# Designing a minibinder against a submandibular protease inhibitor

A protein surface that mixes charged side chains, nonpolar patches and exposed loop backbone poses a chemical problem: a binder must cover the greasy parts without stranding polar groups away from water. The target here, the double-headed protease inhibitor of the mammalian submandibular gland, presents such a site.

Target sequence: GPPPAIGREVDCSNYKGKGSQIACPRLHQPICGTDHKTYSNECMFCALTLNKKFEVRKLQDTACDIECTEYSDMCTMDYRPLCGSDGKNYSNKCSFCNAVKKSRGTIFLAKHGEC

The starting design is a three-helix minibinder of 72 residues: MKEKIKKMFEELLEELKEKEKKDKQYEYLYDELYKIAKKIYERILKKEKISEEKKEDIIEDVIIKAWESLQQ

Structure prediction before any mutation:
């Protein structure tokens, strides 16, 4: 069956139905989503994730250890392994981030290096 | 495509920064970032032969980076 959900649900109910009229404060209290993207605060998290086809949950109340954004995910051919929570070795950050996206956020970093 | 997105992003973001100087308490910043994202989608991404899911992911990343740039 599908792997179990990870992380904690964030209550975004106050933002539903507002579309692009969500006003977010300039507060910097970052959180890391299960998509391994760092959101500047909870409001930005909710604004960007409410309309996704799949649920994004909160992994931690800090910036992500591994950032899987387009502008930070330059794929290289070097070997800098990461051990996923699924027990698999990923040869580099790009490989890990692709697996996170393919799994729809069910994998987190278990440790740097090989498992 | 990434270079075109980066160039267009930087140009639109600079316009937004000038607008923000005139409005100290500009609270509709997300709405303005969404407008930037929509322009990038229509001009660059709409024509690309990549999945709609990837297009949406790229747009999300644009908005995240724009917000970070406006915070410093």
């Amino acid at each position: 069956g599908p792997p179990p959900a990870i992380g904690r649900e964030v209550d975004c109910s106050n933002y539903k139905g507002k579309g692009s009229q969500i006003a977010c404060p300039r507060l910097h209290q970052p959180i890391c989503g299960t998509d391994h993207k760092t959101y500047s605060n909870e409001c930005m998290f909710c604004a960007l994730t409410l309309n996704k086809k799949f649920e994004v949950r909160k992994l931690q109340d800090t910036a992500c250890d591994i950032e899987c954004t387009e502008y930070s995910d330059m794929c290289t051919m070097d070997y800098r392994p990461l051990c996923g929570s699924d027990g698999k070795n990923y040869s580099n950050k790009c490989s890990f981030c692709n697996a996170v996206k393919k799994s729809r956020g069910t994998i987190f970093l278990a440790k740097h290096g090989e498992c | 495509m990434k270079e075109k997105i980066k160039k267009m992003f930087e140009e639109l973001l600079e316009e937004l920064k000038e607008k923000e100087k005139k409005d100290k308490q500009y609270e509709y910043l997300y709405d303005e970032l969404y407008k930037i994202a929509k322009k990038i989608y229509e001009r660059i991404l709409k024509k690309e032969k990549i999945s709609e899911e990837k297009k949406e992911d790229i747009i999300e990343d644009v908005i995240i980076k724009a917000w970070e740039s406006l915070q410093q």

All structures and outcomes are computed rather than measured, with each effect judged by comparing predicted interfaces. Mutations always refer to the binder.

## Round 1

Glu20Leu/Tyr30Trp/Asp61Pro scores far below the starting design. No reliable bound arrangement emerges, so only the old contacts offer clues. Glu20 and Asp61 form salt bridges with target Arg26 and Lys37, while Tyr30 lies against target Ser20, Met44, Ala47 and Leu48. Removing both charges may be costly, and proline probably distorts helix 3.

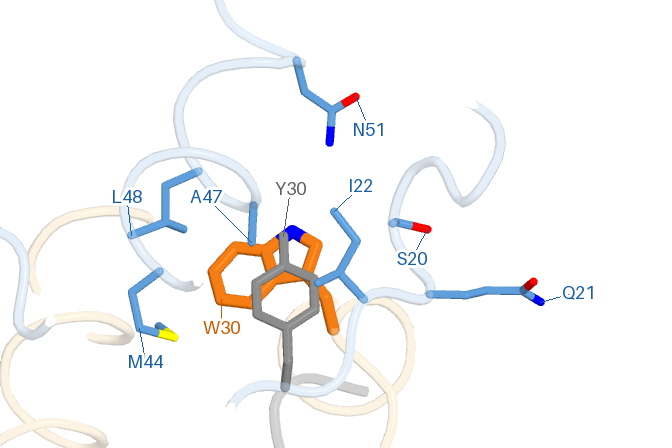
Tyr30Trp, with the old side chain gray, the new one orange, and target residues including Ser20, Met44 and Leu48 blue. Here and below, any dashes link polar atoms that lie close in one sampled model; the text counts only contacts that most of the models share.

## Round 2

Lys54Arg/Glu60Asp brings a predicted gain and becomes the current lead. In helix 3, Lys54 has no steady partner, whereas Arg54 forms a salt bridge with target Glu70. The shorter Asp60 keeps target Leu48 but gives up polar links to Lys37, Lys52 and Tyr39. It also withdraws from target Asp35, so reduced repulsion may help offset those losses.

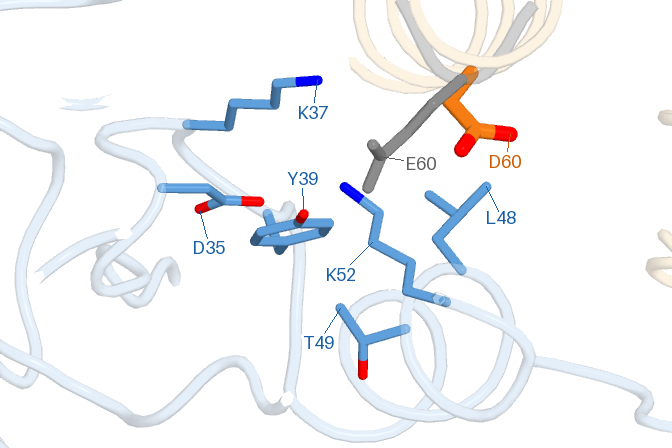
Glu60Asp beside target Asp35, Lys37, Tyr39, Leu48 and Lys52.

## Round 3

Ile5Arg/Ile64Val/Gln71Ile underperforms the current lead in silico. In helix 1, Arg5 trades packing on target Tyr71 for a hydrogen bond to the Thr69 backbone. In helix 3, Val64 retains target Tyr39 but loses Lys37 and Leu48. Ile71 adds target His28 and Ser40, apparently too little to repay the lost packing.

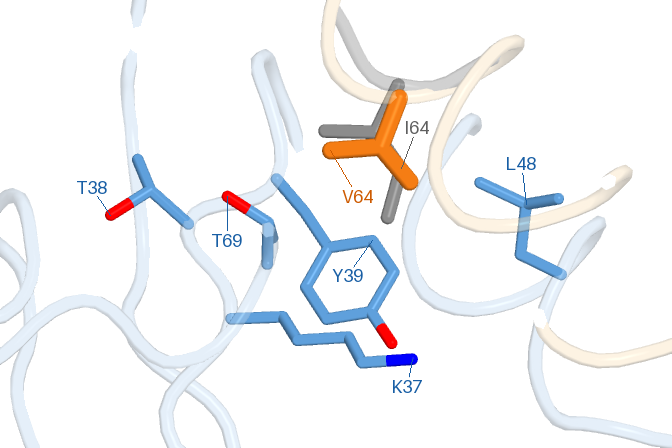
Ile64Val with target Lys37, Tyr39 and Leu48.

## Round 4

With Arg54Thr/Ile63Leu, the modelled interface deteriorates. Thr54 replaces the salt bridge to target Glu70 with a hydrogen bond to Lys101. Leu63 settles against target Leu48, but the binder's Ile64 loses that residue, suggesting that packing is only redistributed.

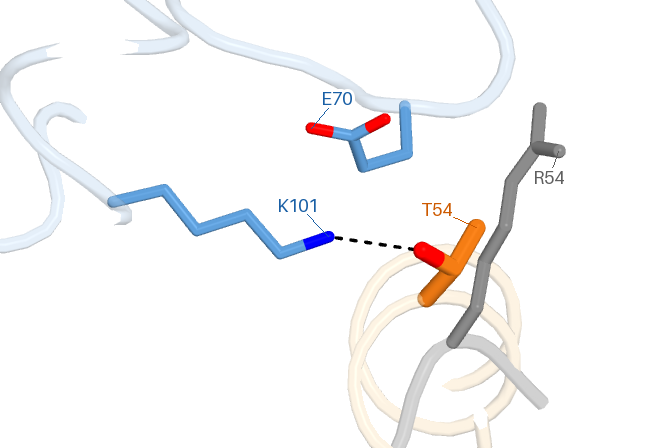
Arg54Thr near target Glu70 and Lys101.

## Round 5

Tyr28Phe/Leu70Tyr scores about level with the current lead and is not kept. In the loop before helix 2, Phe28 leaves target Arg26 for Cys24 and Met44, making a backbone hydrogen bond with Cys24. Tyr70 adds packing on target Arg26. The binder's Ile64 and Trp67 lose contacts, which may cancel these additions.

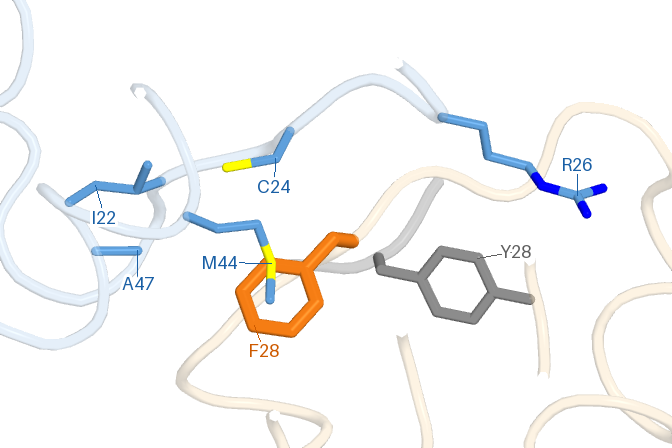
Tyr28Phe among target Cys24, Arg26 and Met44.

## Round 6

Trp67Phe/Glu68Ser leaves the prediction essentially unchanged, and the current lead stands. Late in helix 3, Phe67 keeps target Cys24 and Met44 and adds Arg26 and Ser40. The short Ser68 loses the hydrogen bond to target Ser40, so the two effects may balance.

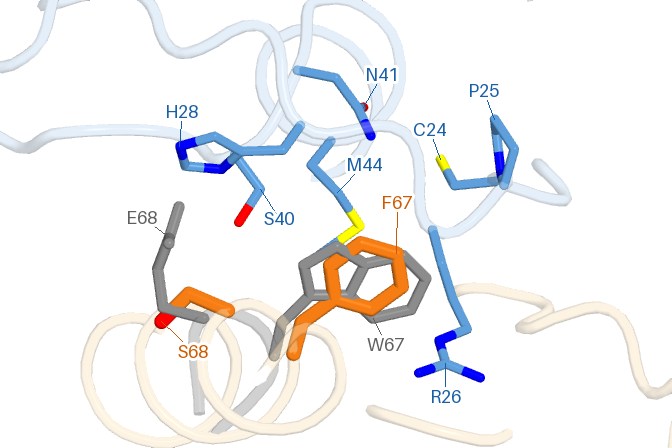
Trp67Phe/Glu68Ser facing target Cys24, Arg26, Ser40 and Met44.

## Round 7

The Leu29Phe/Asp61Glu variant is expected to be a weaker binder. Leu29 rests on target Gln21 and Ala23, but Phe29 finds no lasting partner. Glu61 preserves the charge yet loses the salt bridge to target Lys37 and the hydrogen bond to the Glu70 backbone, suggesting that side-chain length matters here.

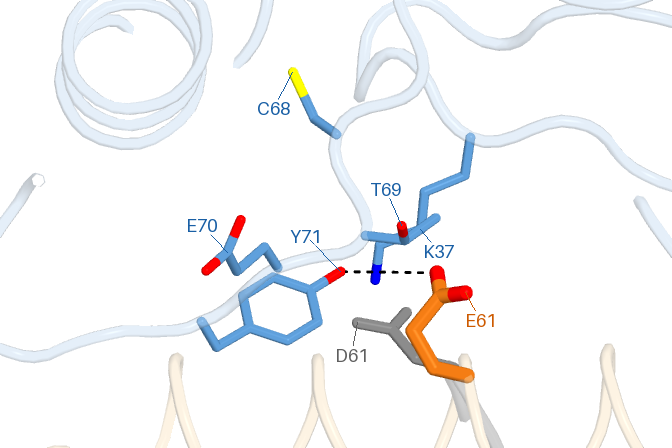
Asp61Glu beside target Lys37, Thr69, Glu70 and Tyr71.

## Round 8

Phe9Val/Leu29Trp gives a predicted loss. The smaller Val9 in helix 1 no longer reaches target Tyr71. Trp29 leaves target Gln21 and Ala23 and only grazes Arg26, while the binder's Tyr30 loses its backbone hydrogen bond with target Ile22. As in round 7, a large ring seems to fit this loop position poorly.

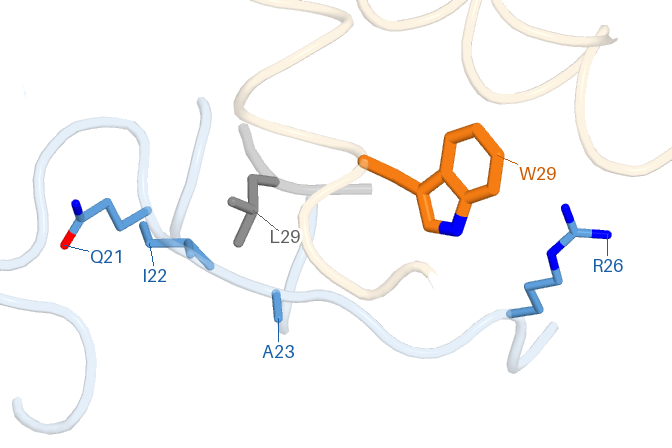
Leu29Trp with target Gln21, Ile22, Ala23 and Arg26.

## Round 9

Asp61Asn/Gln71Ser outperforms the current lead in silico and replaces it. Asn61 holds target Lys37 through a hydrogen bond instead of a salt bridge and stays against Thr69. A neutral amide may sit more comfortably near the target's acidic Glu70. Ser71 shifts from target Arg26 to His28. Elsewhere in the binder, Arg54 switches to target Asp73 and Tyr28 gains a backbone hydrogen bond with target Cys24. Neither mutation can be credited alone.

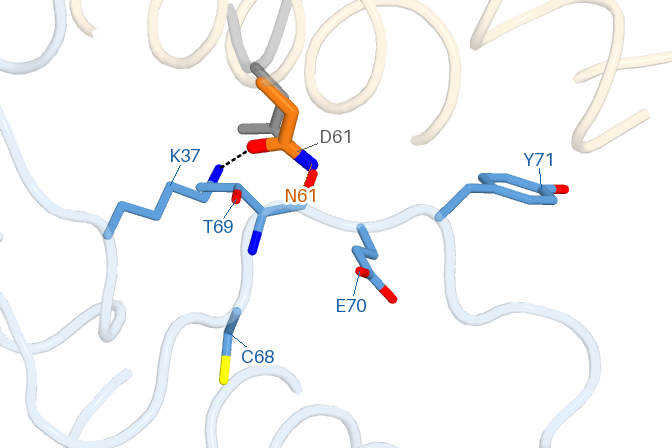
Asp61Asn near target Lys37, Thr69 and Glu70.

## Round 10

Ile5Lys/Ile63Val produces a large predicted loss. Lys5 merely brushes target Tyr71, where isoleucine provides nonpolar packing. Val63 still meets target Leu48, although the binder's Asp60 no longer does. These modest changes do not fully explain so large a drop.

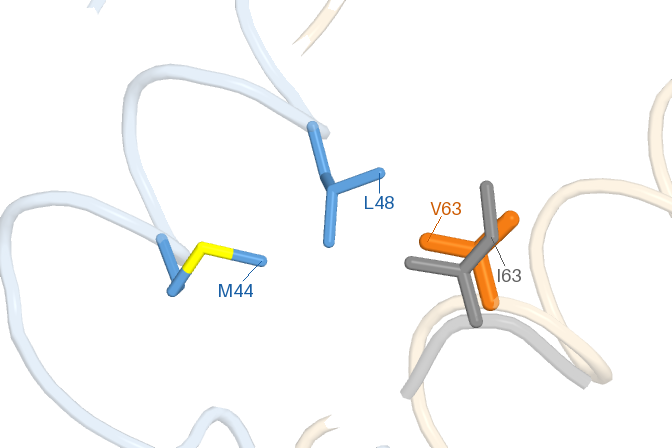
Ile63Val beside target Met44 and Leu48.

## Round 11

Ile63Tyr/Ile64Met scores far below the current lead. The binder cannot be placed with confidence, leaving its new contacts unknown. In the current lead both isoleucines touch target Leu48, and Ile64 also meets target Lys37 and Tyr39. Longer side chains may crowd this patch.

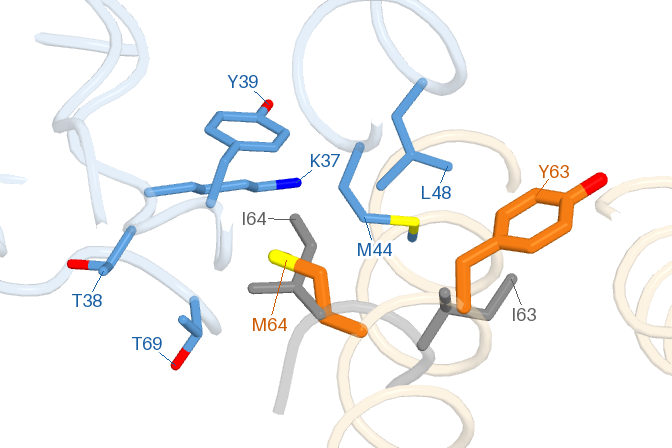
Ile63Tyr/Ile64Met with target Lys37, Tyr39, Met44 and Leu48.

## Round 12

With Asn61Glu/Glu68Asp, the modelled interface deteriorates sharply. Glu61 loses the hydrogen bond to target Lys37 and returns negative charge near Glu70. Asp68 still bonds to target Ser40 but appears too short for His28. Backbone hydrogen bonds to target Ser20 and Cys24 also disappear.

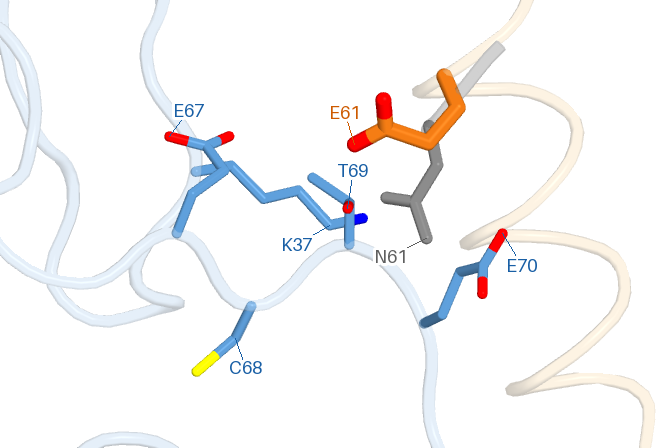
Asn61Glu among target Lys37, Glu67, Thr69 and Glu70.

## Round 13

Arg54Tyr/Lys65Leu/Leu70Trp is expected to make a much weaker binder. Tyr54 gives up the salt bridge to target Asp73 and leans on Lys101. Leu65 loses target Thr69, and Trp70 stays against target Arg26 without the backbone hydrogen bond. Shedding polar links along helix 3 is a plausible cause.

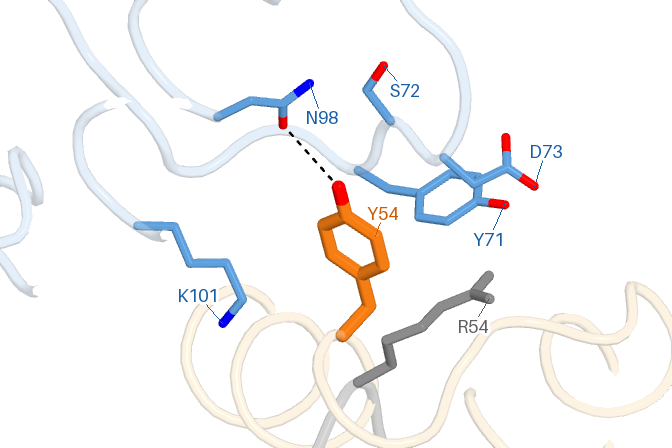
Arg54Tyr near target Asp73 and Lys101.

## Round 14

Arg54Tyr/Asn61His underperforms in silico. Tyr54 now lies across target Tyr71, Ser72, Asp73 and Lys101, but cannot form the salt bridge. His61 keeps target Thr69 without bonding to Lys37. The ring's broader packing apparently fails to compensate, and the binder's Ile5, Asp60 and Ile64 also lose contacts.

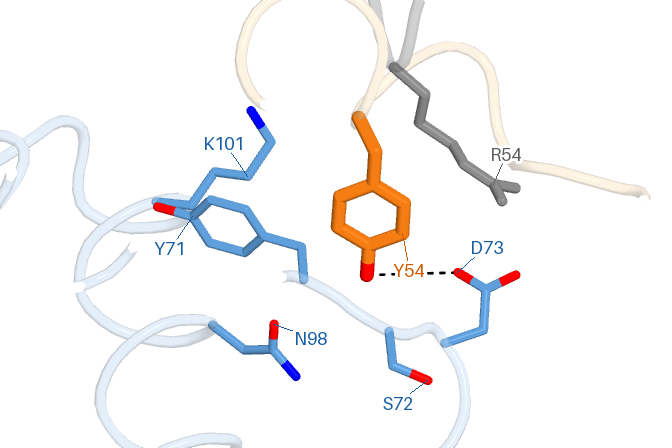
Arg54Tyr with target Tyr71, Ser72, Asp73 and Lys101.

## Round 15

Tyr28Phe/Leu70Tyr, the pair from round 5, now scores above the current lead and is carried forward. Phe28 releases target Arg26 while retaining the backbone hydrogen bond with Cys24. Tyr70 preserves leucine's contacts with target Arg26, and the binder's Glu68, Ser71 and Gln72 add packing around target Arg26 and His28. The different outcome suggests that the pair depends on the mutations from round 9.

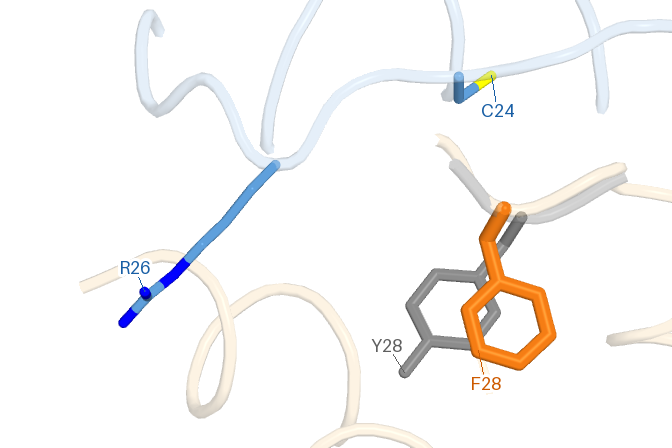
Tyr28Phe beside target Cys24 and Arg26.

## Round 16

With Leu29Thr/Asp31Lys/Trp67Phe, the modelled interface improves, and all three mutations are kept. Thr29 adds target Ile22 to Gln21 and Ala23. In helix 2, Lys31 loses a side-chain hydrogen bond to target Ser20 but keeps the backbone one, and neighbouring Tyr30 gains its own. Phe67 exchanges target Ser40 for Pro25. A closer fit along the target loop may explain the gain, though no mutation is isolated.

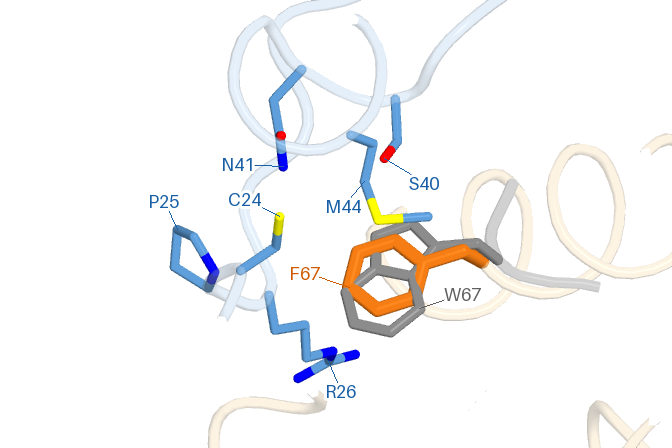
Trp67Phe facing target Cys24, Pro25, Ser40 and Met44.

## The final design

The round 16 design is the best overall, scoring far above the start with a confidently predicted interface. It carries Tyr28Phe/Leu29Thr/Asp31Lys/Lys54Arg/Glu60Asp/Asp61Asn/Trp67Phe/Leu70Tyr/Gln71Ser.

Final sequence: MKEKIKKMFEELLEELKEKEKKDKQYEFTYKELYKIAKKIYERILKKEKISEERKEDIIDNVIIKAFESYSQ

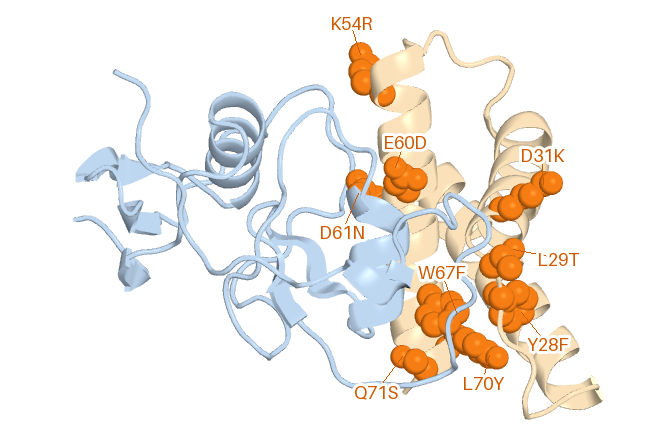
The final complex, with the target pale blue, the binder pale orange and side chains that differ from the start as orange spheres.

## What this target wants

Because mutations always come in groups, preferences at single positions are inferences. The predictions favor a helix with a nonpolar centre: Ile64 against target Lys37, Tyr39 and Leu48, isoleucine retained at 63, and an aromatic residue at 67 against target Cys24 and Met44. Polar side chains of suitable reach flank it, with Arg54 for target Asp73, Asp57 and Asn61 for target Lys37, Asp60 for target Lys52, and Glu68 for target His28.

They also favor backbone pairing between binder residues 28 to 31 and the target's Ser20 to Cys24 loop, with a compact residue at 29. At the edges, Ile5 covers target Tyr71, while Tyr70 and Ser71 meet the target's Arg26 to His28 stretch.

Changes to avoid, all found in designs with predicted losses, include positive charge at binder position 5, large rings at 29, threonine or tyrosine at 54, proline, glutamate or histidine at 61, and replacement of either isoleucine at 63 or 64.